A binder for this site on an EF-hand domain-containing protein from Boreoeutheria faces mixed chemistry: greasy methionines lie on a helix among serines, threonines and acidic side chains. Covering the methionines means displacing water from polar neighbours that still need hydrogen-bond partners.

The target sequence is MDHSNIVSMFEMMDTSNKGTISFVQYREGLKTLGLLNEDEVLKDDGHAITLEKFRAEVCIRPASPQAFARKF

The starting nanobody is QVQLQESGGGLVQAGGSLRLSCAASGTSLIFDNMGWYRQAPGKERELVAGITIGGTTKYADSVKSRFTISRDNAKNTVYLQMNSLKPEDTAVYYCAALSQSGRITLYWGQGTQVTVSS

All structures and outcomes here come from prediction, with no affinity ever measured. Each variant is compared with the parent, the best design so far.

The binder's Asn33, in CDR1, hydrogen-bonds to the backbone of target Met12, and its Arg103, in CDR3, rests against target Lys31 and Thr32 (each chain is numbered sequentially). What happens with leucine in place of Asn33 and phenylalanine in place of Arg103?

Computed binding goes down sharply, and no reliable complex emerges. Leucine's side chain cannot form the hydrogen bond, a plausible cost, though either substitution could be responsible.

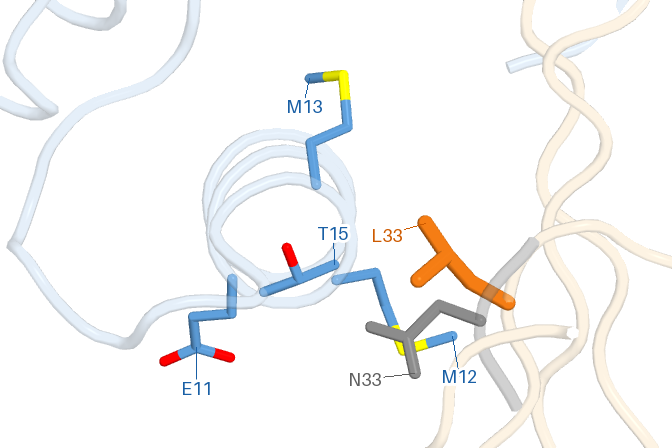
Leucine in place of Asn33 is shown near target Met12 and Thr15, with the old side chain gray, the new one orange and target residues blue. Throughout, dashed lines are the polar contacts of just the one model drawn; the description keeps to bonds found in a majority of the models.

In CDR2, Thr52 touches target Thr15, while Leu106 of CDR3 lies across target Ser8, Met9 and Met12. How does asparagine in place of both fare?

It brings computed binding far down, leaving the pose uncertain. A polar amide is probably a poor replacement for leucine against methionines, although the change at 52 may contribute.

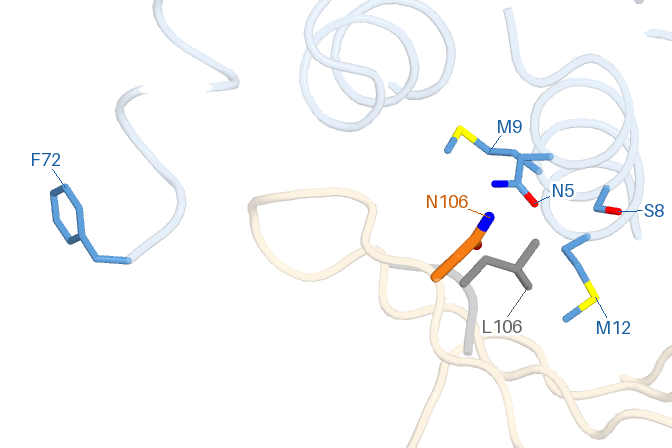
Asparagine in place of Leu106 appears beside target Ser8, Met9 and Met12.

The binder's Gly35 grazes target Met12, Leu98 covers target Met12 and Met13, Arg103 meets target Lys31 and Thr32, and Thr105 has no lasting contact. What follows from lysine in place of Gly35, valine in place of Leu98, aspartate in place of Arg103 and tyrosine in place of Thr105?

Computed binding falls steeply, with no trustworthy pose to inspect. Adding charge and shortening a leucine beside the methionines could both hurt.

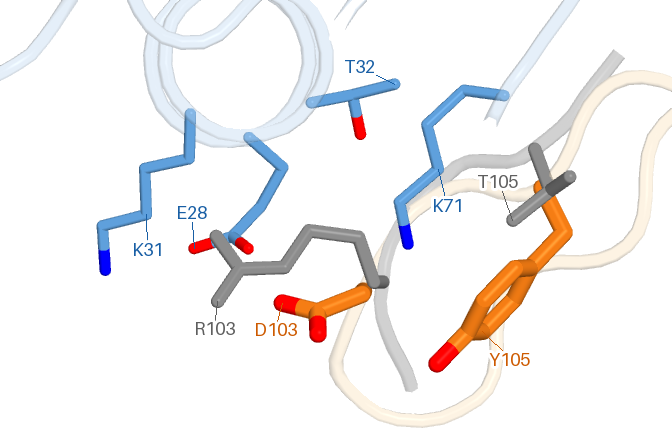
Aspartate in place of Arg103 and tyrosine in place of Thr105 are laid onto the parent's pose near target Glu28, Lys31 and Thr32.

What about glutamine in place of Asn33, which bonds to the backbone of target Met12, with serine in place of the unengaged Thr105?

Computed binding holds about level, and the parent stays. Gln33 loses the hydrogen bond but leans against target Met12 and Thr15, perhaps an even trade. Ser105 finds no regular partner either.

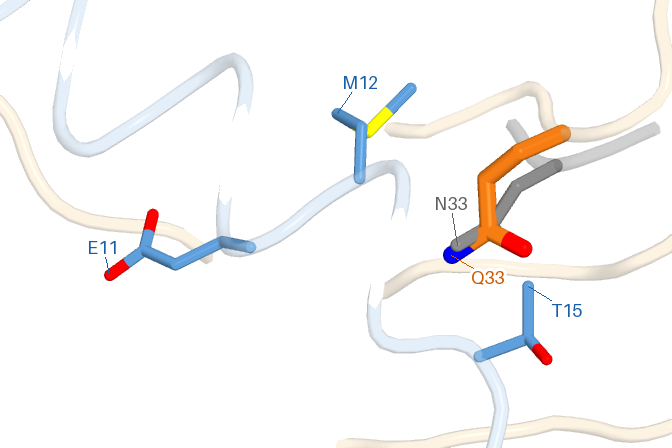
Glutamine in place of Asn33 is drawn with target Glu11, Met12 and Thr15.

The binder's Asn33, Leu98 and Leu106 all meet target Met12. Its Ile104 touches target Met13, Gln25 and Glu28 and bonds through its backbone to target Thr32. What comes of tryptophan in place of Asn33, phenylalanine in place of Leu98, valine in place of Ile104 and tyrosine in place of Leu106?

The result is a large drop in computed binding and an unresolved interface. Three aromatic side chains may crowd the space around one methionine.

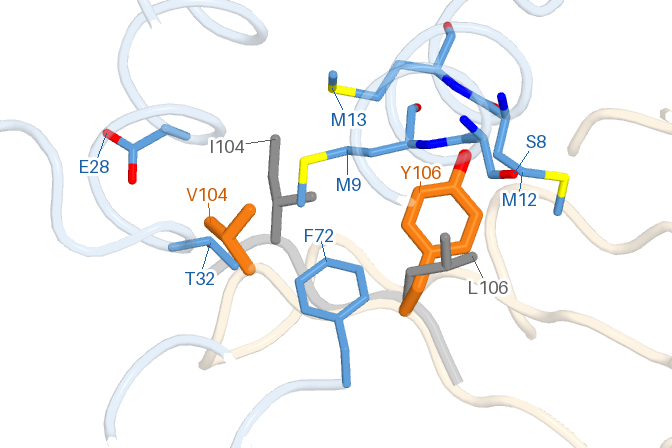
Tyrosine in place of Leu106 and valine in place of Ile104 are overlaid on the parent's pose near target Met9, Met12 and Glu28.

Lys58 of CDR2 hydrogen-bonds to the backbones of target Glu11 and Asp14 and touches target Asn17. The binder's Leu98 covers methionines, while Thr56 and Thr105 lack steady partners. What do glutamate in place of Thr56, glutamine in place of Lys58, isoleucine in place of Leu98 and proline in place of Thr105 do?

They send computed binding far down, and the nanobody cannot be placed reliably. Lysine's positive charge suits the carbonyls exposed at a helix end, so its loss is one possible cause.

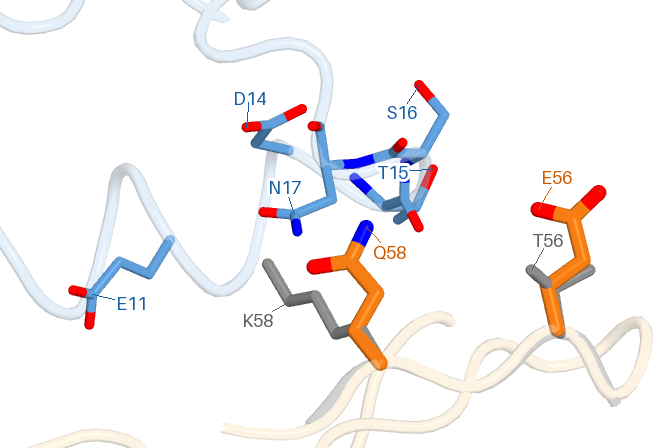
Glutamine in place of Lys58 and glutamate in place of Thr56 are laid onto the parent's pose beside target Glu11, Asp14 and Asn17.

The binder's Asn33 bonds to the backbone of target Met12, and its Thr52 touches target Thr15. How does threonine in place of Asn33, with serine in place of Thr52, compare?

Computed binding goes up, and this variant becomes the parent. Thr33 keeps the hydrogen bond and also nestles against target Met12 and Thr15, while Ser52 still reaches target Thr15. Threonine's hydroxyl and methyl seem to combine what asparagine and glutamine offer separately, though serine may share the credit.

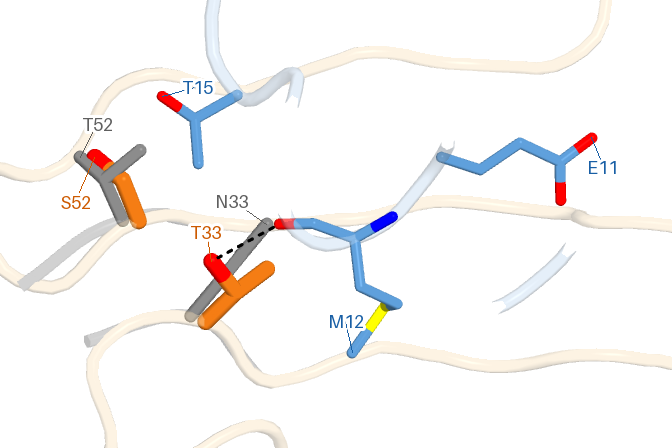
Threonine in place of Asn33 and serine in place of Thr52 appear with target Met12 and Thr15.

In this parent, Ala96 sits against target Met12, and Arg103 only brushes target Lys31 and Thr32. What is the effect of glutamate in place of Ala96 and tyrosine in place of Arg103?

Computed binding goes down a long way. Glu96 still touches target Met12 and bonds to target Ser8, and Tyr103 meets target Phe72. However, the binder's Tyr37 and Arg45 lose their hydrogen bonds to that serine, and Leu106 loses its packing there. A larger, charged residue at 96 may disturb more than it adds.

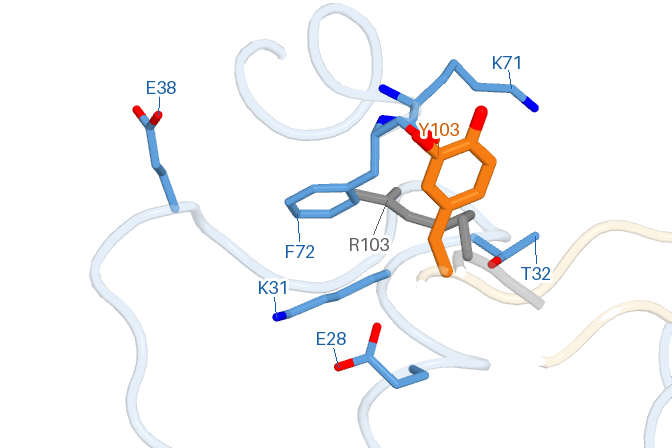
Tyrosine in place of Arg103 is shown with target Lys31, Thr32 and Phe72.

The binder's Thr33 engages target Met12 and Thr15, Gln100 bonds to target Gln25, Ile104 lies against target Gln25 and Glu28, and Thr105 is unengaged. What happens with asparagine in place of Thr33, arginine in place of Gln100, valine in place of Ile104 and serine in place of Thr105?

Computed binding drops heavily, with no dependable pose. Asparagine at 33 and serine at 105 are tolerated in earlier designs, so suspicion falls on the substitutions near target Gln25.

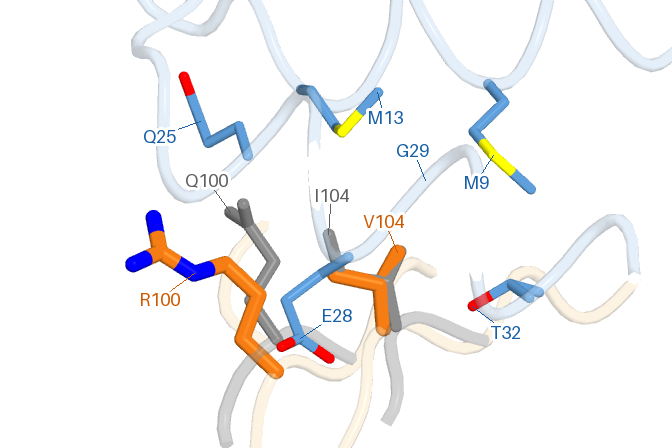
Valine in place of Ile104 and arginine in place of Gln100 appear near target Gln25, Glu28 and Thr32.

The parent's Arg103 skims target Lys31 and Thr32, and Leu106 covers target Ser8 and Met12. What about leucine in place of Arg103 with asparagine in place of Leu106?

Down goes computed binding, by a wide margin, and the arrangement is uncertain. Asparagine at 106 has now lost with different companions, suggesting that this spot prefers a hydrocarbon.

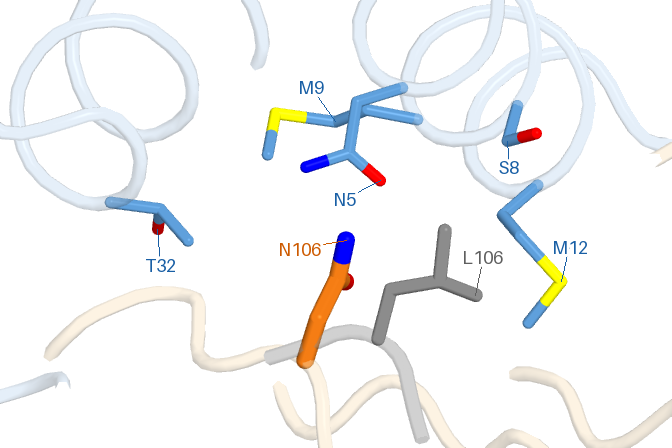
Asparagine in place of Leu106 is drawn among target Ser8, Met9 and Met12.

The binder's Phe31 has no stable contact, Lys58 bonds to target Glu11 and Asp14, Gln100 bonds to target Gln25, and Arg103 grazes target Lys31 and Thr32. How do leucine in place of both Phe31 and Gln100, asparagine in place of Lys58 and proline in place of Arg103 fare?

Computed binding falls sharply, without a credible complex. Asparagine may be too short for lysine's role, and leucine cannot replace glutamine's hydrogen bond.

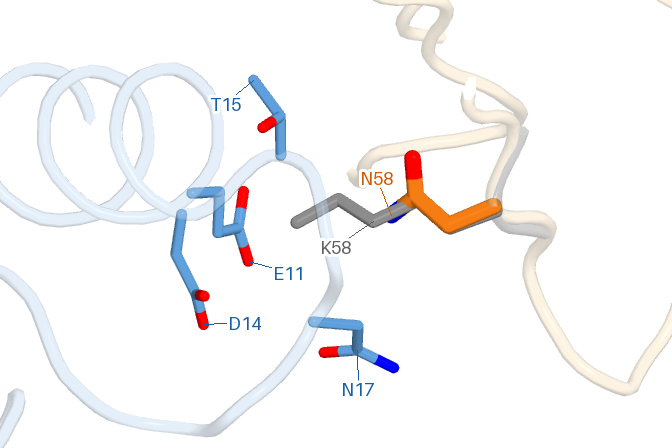
Asparagine in place of Lys58 is shown beside target Glu11, Asp14 and Asn17.

The binder's Thr33 bonds to target Met12, which Leu106 also touches. What follows from leucine in place of Thr33 and valine in place of Leu106?

The pair takes computed binding far down, and no pose is convincing. A lost hydroxyl and a shorter reach could each loosen the fit around that methionine.

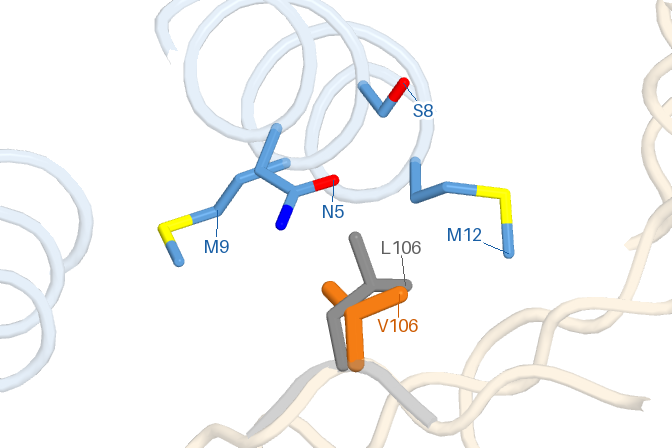
Valine in place of Leu106 is overlaid on the parent's pose near target Ser8, Met9 and Met12.

The parent's Thr33 meets target Met12 and Thr15, Gln100 and Ile104 meet target Gln25, and Thr105 lacks a steady partner. What comes of asparagine in place of Thr33, leucine in place of Gln100, valine in place of Ile104 and serine in place of Thr105?

Computed binding again goes down greatly, leaving no reliable contacts. Only position 100 differs from the earlier arginine variant, so either both replacements suit it poorly or the shared substitutions are costly.

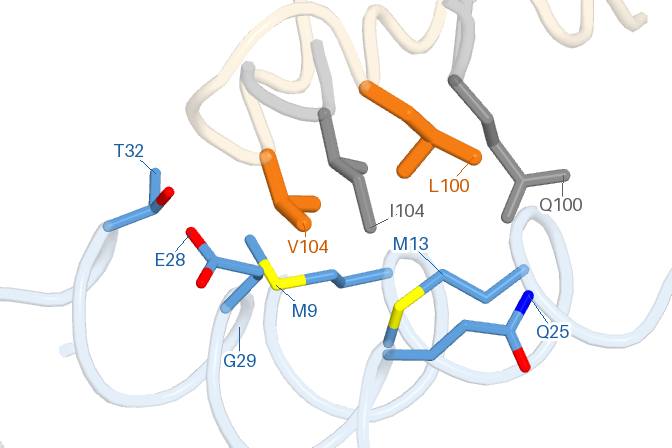
Valine in place of Ile104 and leucine in place of Gln100 appear with target Gln25 and Glu28.

The binder's Gln100 bonds to target Gln25, and Leu106 rests on target Ser8 and Met12. What do leucine in place of Gln100 and phenylalanine in place of Leu106 do?

They lower computed binding steeply and leave the pose in doubt. The missing hydrogen bond, the bulkier ring or both may be responsible.

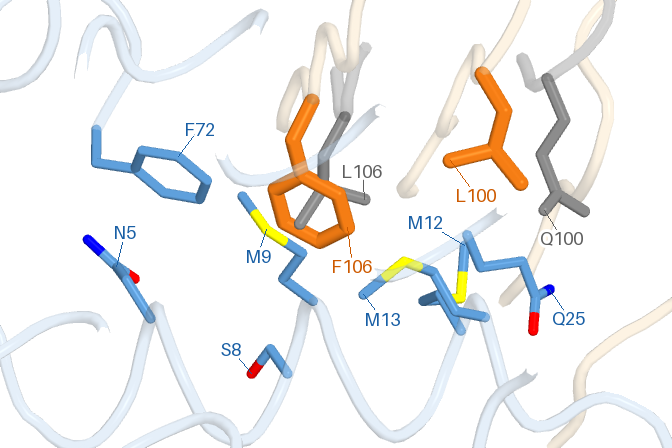
Phenylalanine in place of Leu106 and leucine in place of Gln100 are drawn with target Met9, Met12 and Gln25.

How does threonine fare in place of both Arg103, which brushes target Lys31 and Thr32, and Leu106, which covers target Ser8 and Met12?

Computed binding goes down, though less drastically. Thr103 just reaches target Thr32, Thr106 only skims target Met9 and Met12, and the binder's Thr33 loses its packing against target Thr15. Threonine at 106 is probably too small and polar to cover the helix.

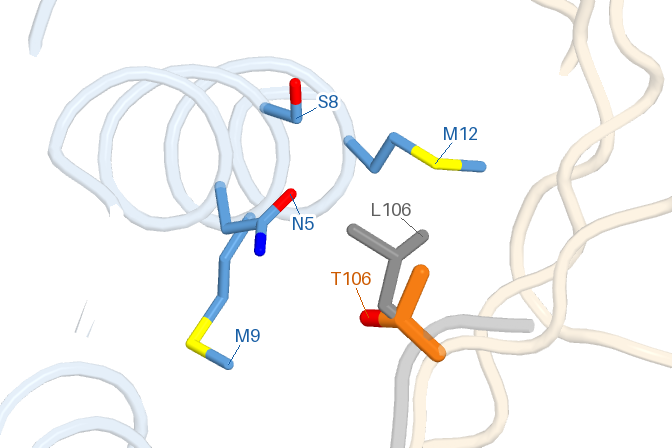
Threonine in place of Leu106 is shown near target Ser8, Met9 and Met12.

In CDR3, Gln100 bonds to target Gln25, Arg103 grazes target Lys31 and Thr32, Ile104 leans on target Gln25 and Glu28, and Thr105 is unengaged. What happens with glutamate in place of Gln100, proline in place of Arg103, threonine in place of Ile104 and serine in place of Thr105?

Computed binding goes up, and all four substitutions are kept. Glu100 retains the bond to target Gln25, and Thr104 keeps both the contact with target Glu28 and its backbone bond to target Thr32. Pro103 and Ser105 lightly touch target Arg70 and Lys71, respectively, while the binder's Arg45 loses its bond to target Ser8. These contacts do not explain the gain, though proline might stiffen the loop.

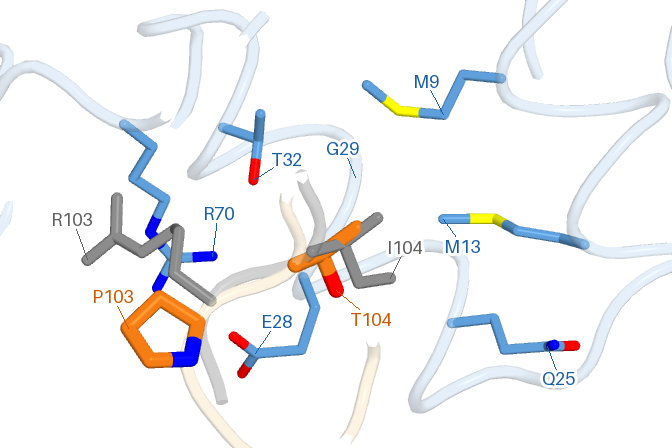
Threonine in place of Ile104 and proline in place of Arg103 appear near target Glu28, Thr32 and Arg70.

This variant, which also carries Thr33 and Ser52, is the best overall. Its computed binding is far above the start's, and its interface is predicted with moderate confidence.

Its sequence is QVQLQESGGGLVQAGGSLRLSCAASGTSLIFDTMGWYRQAPGKERELVAGISIGGTTKYADSVKSRFTISRDNAKNTVYLQMNSLKPEDTAVYYCAALSESGPTSLYWGQGTQVTVSS

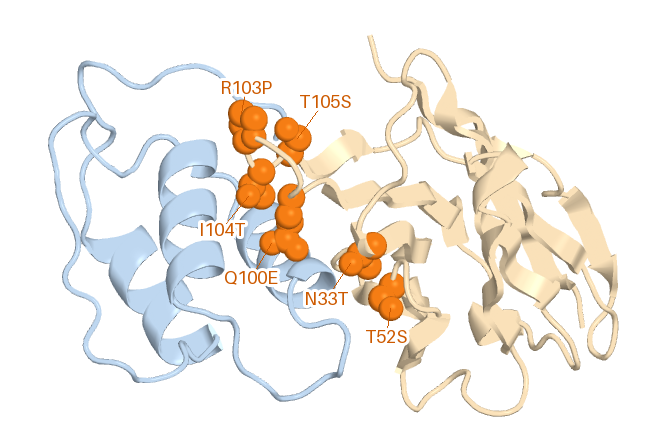
The whole final complex is shown with the target pale blue, the binder pale orange and side chains that differ from the start as orange spheres.

The predictions favor modest nonpolar side chains around target Met12: the binder's Ala96, Leu98 and Leu106, joined by Thr33, which both packs and hydrogen-bonds. Framework residues Tyr37, Arg45, Leu47 and Trp108, never varied, line the same helix. At the edges, the favored binder has lysine at 58 for the target's backbone carbonyls, a small hydroxyl side chain at 52, glutamine or glutamate at 100 for target Gln25, and threonine or isoleucine at 104 with its backbone bonded to target Thr32.

Because substitutions always come in groups, the warnings are inferences. The predictions disfavor variants that replace Leu98, Leu106 or Lys58, put charge or aromatic bulk beside the methionines, or trade a hydrogen-bonding side chain at 33 or 100 for leucine.